# Mutating a minibinder against an Alienimonas DUF433 protein

The site on this target, a DUF433 domain-containing protein from Alienimonas, mixes aliphatic and aromatic side chains with positively charged arginine and lysine. A binder has to cover the greasy surface while accommodating the charges beside it.

Target sequence: MSAPEVAGSAVIQVDPEILGGMPVFAGTRVPVDTLFVYLRKGYRVEDFCDHFPAVTAEQAGAVLEWTGRQLAAAA

Starting minibinder, 79 residues: MSVEEVFKIQAEVIQFYDDLEDGKVEASEKAIKKYEKLKKRLQKYLKEISEEDPDLKGMTKDIIMFIKGILKLLKERLS

Co-folded model of the target and the binder:
Amino acid sequence: MSAPEVAGSAVIQVDPEILGGMPVFAGTRVPVDTLFVYLRKGYRVEDFCDHFPAVTAEQAGAVLEWTGRQLAAAA
Amino acid sequence: MSVEEVFKIQAEVIQFYDDLEDGKVEASEKAIKKYEKLKKRLQKYLKEISEEDPDLKGMTKDIIMFIKGILKLLKERLS
């Protein structure tokens, strides 16, 4: 139920004006799902952050860690 | 069109949207023509993407949605 955070700030933002409310990295228009598409296509987090410098490695890492904890909890 | 091209287009489209919102680039008829052409290219490509590649289809749809937002802003500023 919790959301990923960096230094107490939310990493994921939902704004109906951006992609119809698709989750984006907070403070950006970069979809959170884009990170996962990069990874599924064989790219690294570093490649993603090079393309989207507004997203920090800490934000990307927080999403990955949170997702892993959600999957572990759902077991 | 390739997966790498789609990735680069997404990054460039988002950057242009931000630059337009931040006042770093001005709206122009040239930009409208560019993004209408790019939207048509992506719409054609979307029809060619396999149903077994939902990631690429979804990303391409997202880019088209960003471009529609860009075109709306450009047209509003030039009207």

All structures and binding effects here are computed, not measured, and may be mistaken. Each trial makes one mutation in the running best and is compared with it, and a mutation carries forward only where stated.

## Trial 1: I14D

Predicted affinity falls sharply with I14D. In the binder's helix 1, I14 rests against target R29 and V30, whereas the aspartate variant has no reliable modelled pose. The position probably needs a fitted nonpolar side chain, despite the nearby arginine.

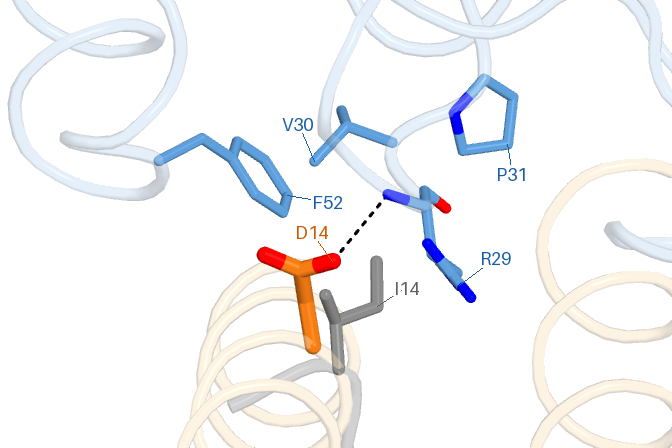
I14D beside target R29, V30, P31 and F52, with the old side chain gray, the new one orange and target residues blue. Only one of the repeated predictions is pictured each time, with dashes for its possible hydrogen bonds; a bond that most other predictions lack is treated as absent in the text.

## Trial 2: M65L

M65L is predicted to strengthen binding and joins the running best. Both side chains touch target L19 from the binder's helix 3, so the contacts alone do not explain the gain. Leucine is less flexible and may cost less to hold in place.

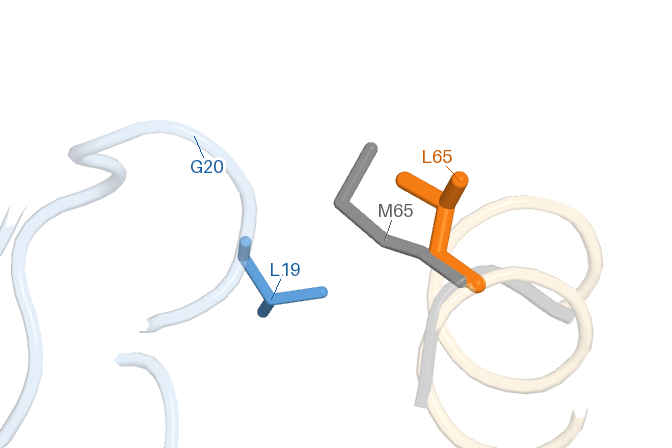
M65L with target L19 and G20.

## Trial 3: Y17D

Y17D is expected to reduce affinity greatly. The helix 1 tyrosine lies against target R29, and aspartate replaces that packing with a salt bridge. Elsewhere, binder V3 loses target K41, and binder D62 and L65 lose target L19. The charge pair apparently cannot make up for the ring and these other contacts.

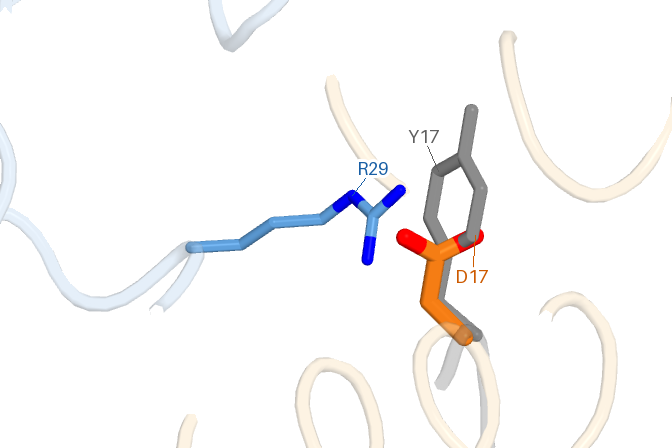
Y17D with target R29.

## Trial 4: D62Y

D62Y underperforms in silico. On helix 3, the aspartate touches target L19 and M22, but tyrosine keeps only M22, and binder V3 parts from target K41. The larger ring may fit poorly here, even among nonpolar neighbours.

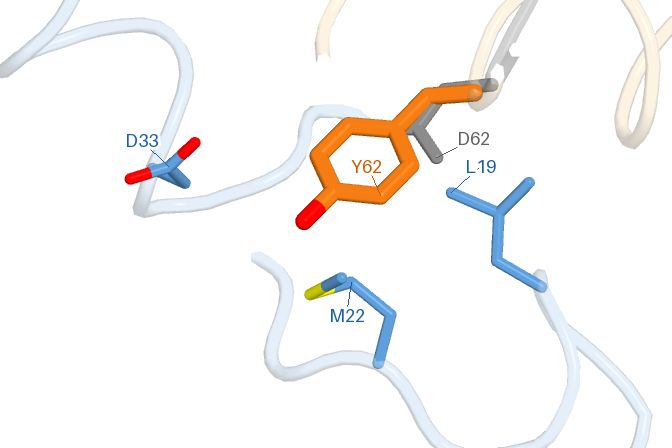
D62Y near target L19, M22 and D33.

## Trial 5: D18E

With D18E, predicted affinity falls. The helix 1 aspartate forms a salt bridge with target R29, while glutamate lies against that residue and hydrogen-bonds to its backbone. Binder V3 and D62 also lose target K41 and L19, respectively. One extra methylene seems to misplace the charge.

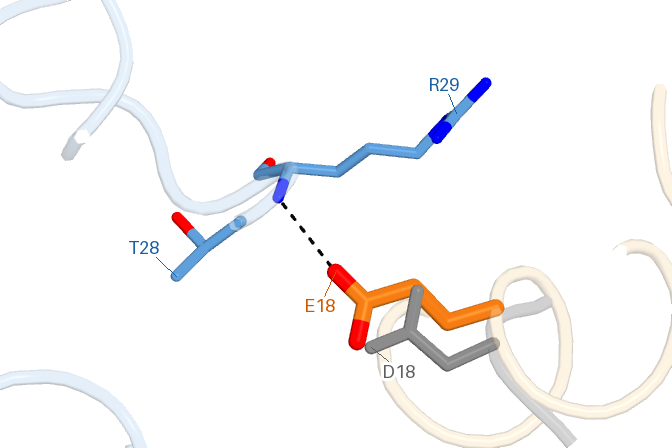
D18E beside target T28 and R29.

## Trial 6: E4K

E4K leaves predicted affinity about the same and is not kept. In the running best, this helix 1 glutamate only grazes target Y43, as does the lysine. So marginal a contact may explain why reversing the charge matters little.

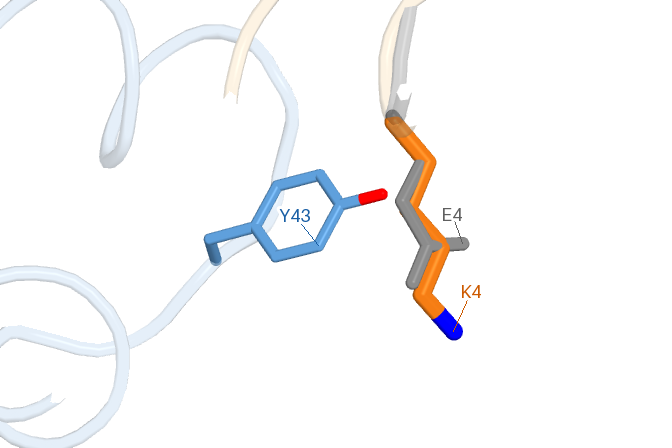
E4K with target Y43.

## Trial 7: F7V

F7V is predicted to weaken binding greatly. From helix 1, F7 spans target V37, Y38, K41 and Y43. Valine reaches only target Y38 and H51, and binder D62 loses target L19. The small side chain probably leaves much of the ring's space empty.

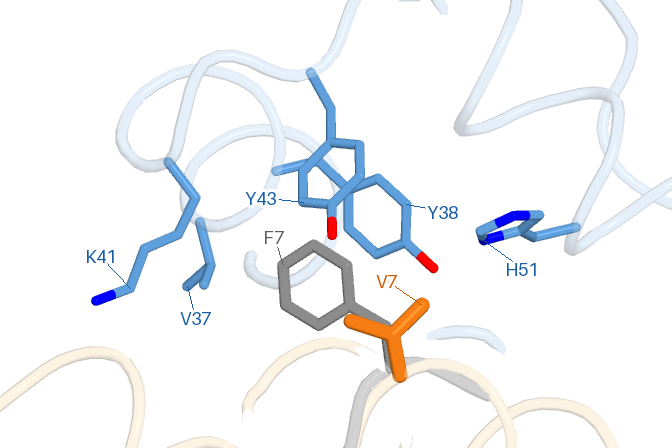
F7V among target V37, Y38, K41, Y43 and H51.

## Trial 8: F7I

F7I underperforms by a wide margin in silico. Isoleucine retains target Y38 and Y43 but gives up V37 and K41. Hydrophobicity alone appears insufficient without phenylalanine's reach and flat shape.

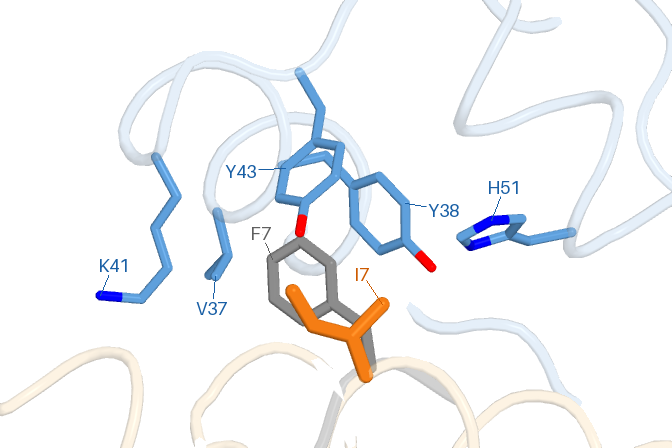
F7I with target V37, Y38, K41, Y43 and H51.

## Trial 9: D53L

Predicted affinity falls steeply with D53L. From a binder loop, D53 forms a salt bridge with target K41. Leucine cannot pair with that charge, and the variant cannot be placed on the target with confidence, which suggests that the bridge is an important anchor.

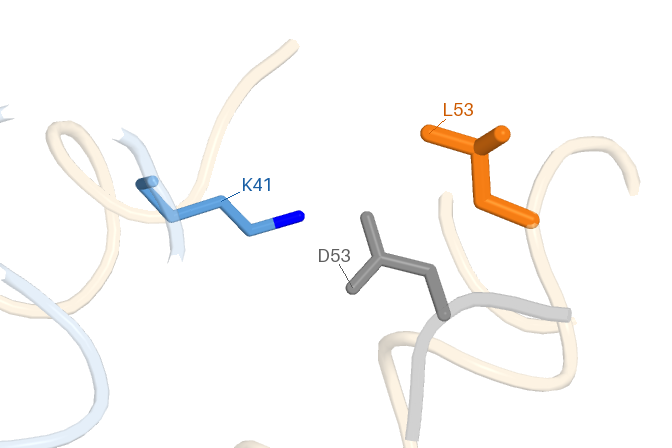
D53L near target K41, with the variant laid onto the earlier design's pose.

## Trial 10: F66W

F66W is expected to reduce affinity severely. The helix 3 phenylalanine contacts target L19 and R29, while tryptophan keeps L19 and exchanges R29 for P31. Binder D62 and L65 both lose target L19, and binder V3 loses target K41. The extra bulk may push neighbouring side chains off the surface.

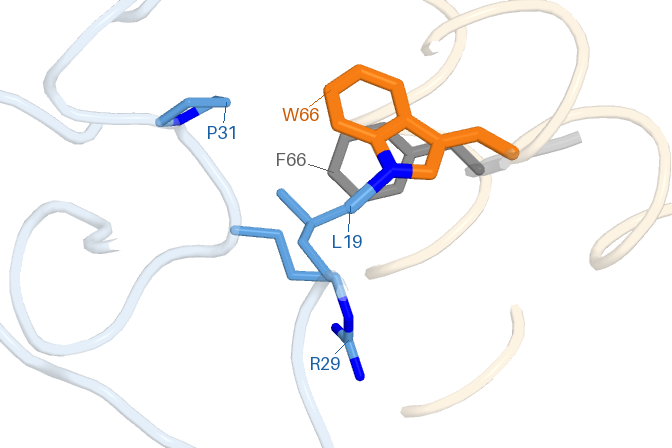
F66W beside target L19, R29 and P31.

## Trial 11: D55W

D55W brings a large fall in predicted affinity. On helix 3, D55 touches target V37 and forms a salt bridge with target R40. Tryptophan touches both but carries no charge. Binder E4 gains a hydrogen bond to target Y43 and binder Q10 gains packing against target T34, while binder D62 loses target L19. The added contacts seem a poor trade for the bridge.

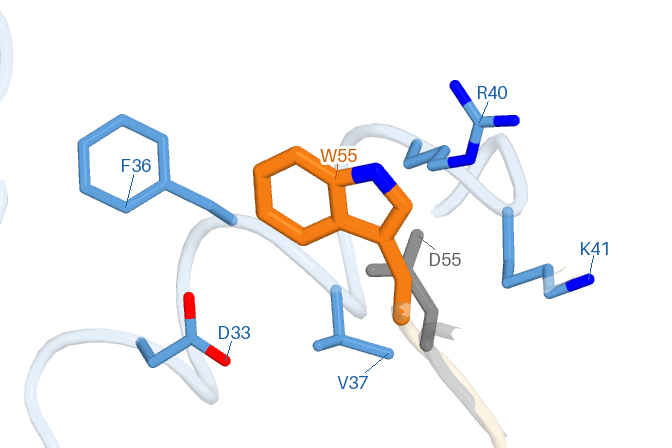
D55W among target D33, F36, V37, R40 and K41.

## Trial 12: I14Y

In silico, I14Y underperforms heavily. Isoleucine's packing against target R29 and V30 gives way to a complex with no dependable pose. Together with I14D, this suggests a snug nonpolar space that accepts neither a charge nor a large ring.

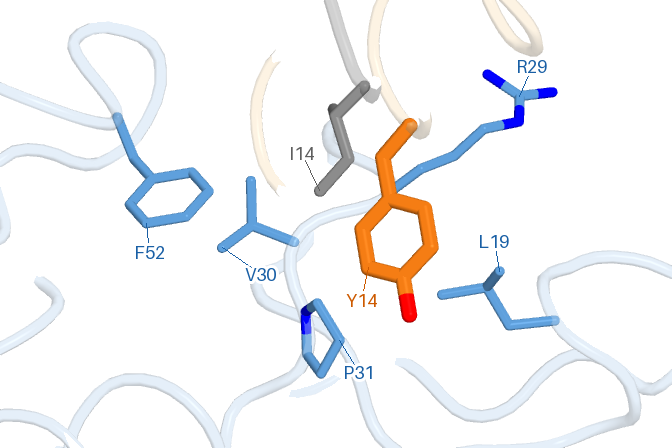
I14Y with target L19, R29, V30, P31 and F52.

## Trial 13: F7W

F7W is predicted to weaken binding drastically. Phenylalanine sits among target V37, Y38, K41 and Y43, but the tryptophan variant's placement is uncertain. Although aromatic, the double ring is probably too large for this space.

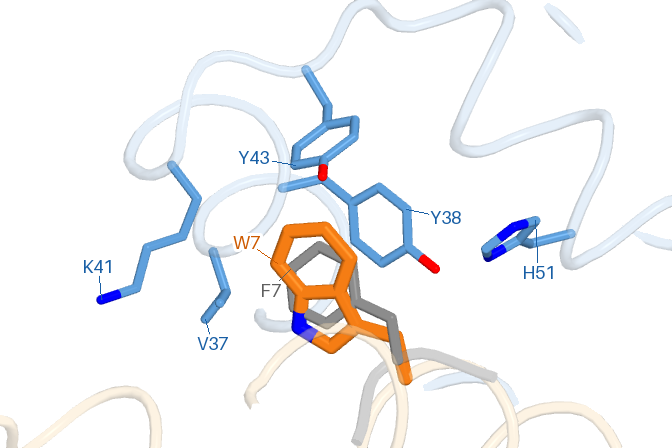
F7W near target V37, Y38, K41, Y43 and H51.

## Trial 14: F7N

With F7N, predicted affinity falls far below that of the running best. No trustworthy pose emerges, so its contacts are unknown. A small polar amide presumably cannot replace the ring's broad packing, and all four substitutions point to a need for phenylalanine's size and shape.

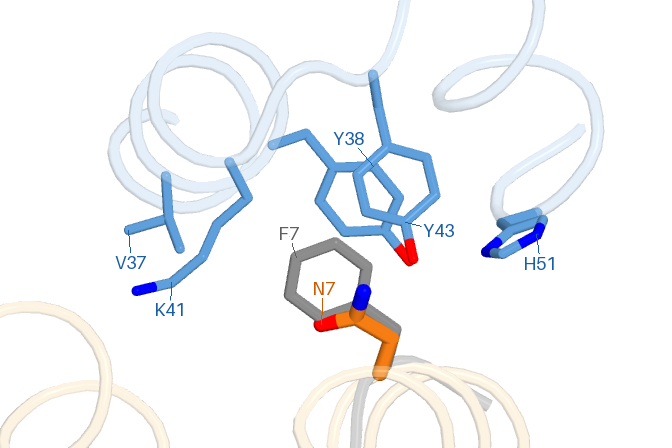
F7N beside target V37, Y38, K41, Y43 and H51.

## Trial 15: E4D

E4D is expected to reduce affinity. Aspartate turns a glancing contact with target Y43 into a hydrogen bond, but binder V3 loses target K41. Since lysine is tolerated here, the cost may come from aspartate's short reach or weak helix preference rather than from charge.

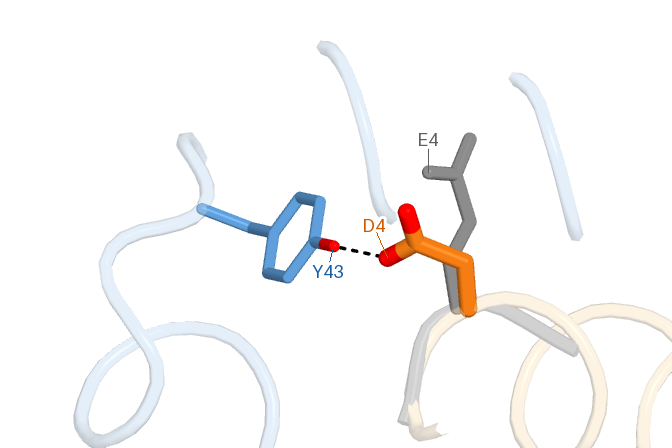
E4D with target Y43.

## Trial 16: F66D

Predicted affinity rises with F66D, which joins M65L in the running best. Packing against target L19 and R29 is replaced by a salt bridge with R29. Binder E4 gains a hydrogen bond to target Y43, and binder I14 reaches target F52.

In exchange, binder D18 loses its own bridge to target R29, binder Q10 its hydrogen bond to target T34, and binder V3 its contact with target K41. Binder D55 also comes close to the like-charged target D33. Taken with F66W, the result suggests that this position benefits more from pairing with the arginine than from bulk.

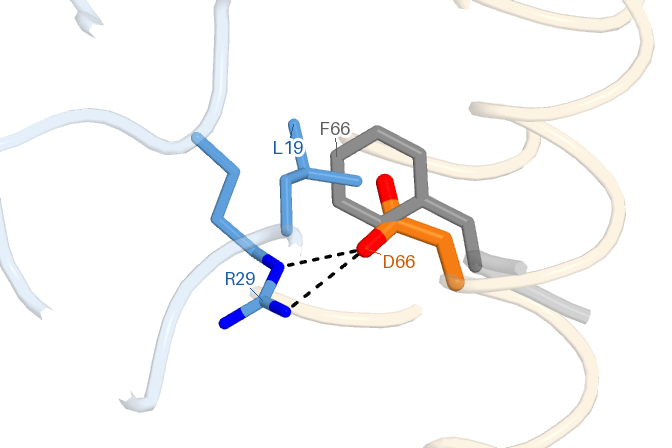
F66D beside target L19 and R29.

## Trial 17: M59V

M59V outperforms the running best in silico and is kept. Either side chain meets target V37 from helix 3. With valine, binder V3 regains target K41 and binder Q10 recovers its hydrogen bond to target T34. The compact side chain may let helix 1 settle more closely.

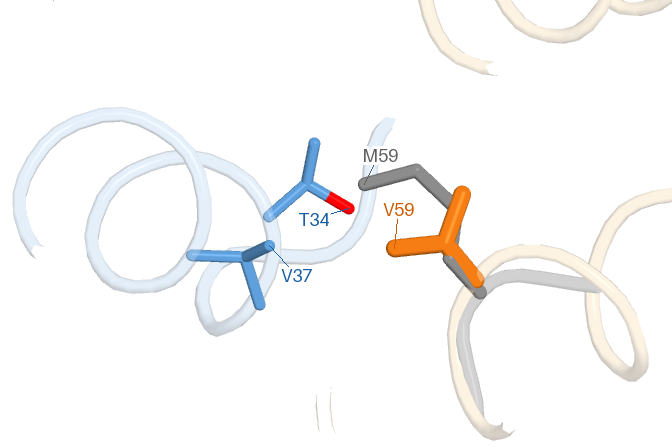
M59V with target T34 and V37.

## The design with M65L+F66D+M59V

The overall best carries M65L+F66D+M59V. Its predicted affinity is far above the starting design's, and its interface is modelled with confidence.

Final sequence: MSVEEVFKIQAEVIQFYDDLEDGKVEASEKAIKKYEKLKKRLQKYLKEISEEDPDLKGVTKDIILDIKGILKLLKERLS

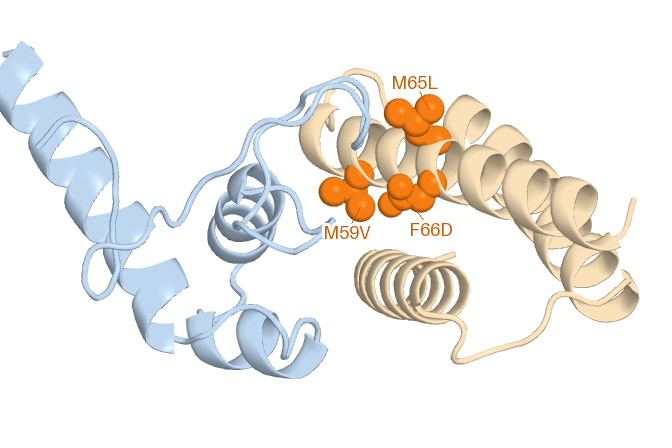
The whole final complex, with the target pale blue, the binder pale orange and the side chains that differ from the start as orange spheres.

## What this target wants from a binder

The predictions favor a closely fitted core on binder helix 1: phenylalanine at 7 against target V37, Y38, K41 and Y43, isoleucine at 14 against target R29, V30 and F52, and tyrosine at 17 against target R29. Binder Q10 and A11 add contacts but are untested. On helix 3, valine at 59 and leucine at 65 are preferred to methionine for covering target V37 and L19.

Around this core, the predictions favor well-placed acids. Binder D53 pairs with target K41, binder D55 with target R40, and binder D66 with target R29. In the final model, binder E21 also bridges to that arginine, while binder D18 no longer does.

The changes most expected to reduce affinity are resizing binder F7 or I14, putting small polar residues at 7, 14 or 17, replacing the acids at 53 or 55 with hydrophobic residues, and enlarging the ring at 66. D62Y, D18E and E4D carry smaller predicted penalties. A new salt bridge or hydrogen bond is best judged together with the packing it displaces.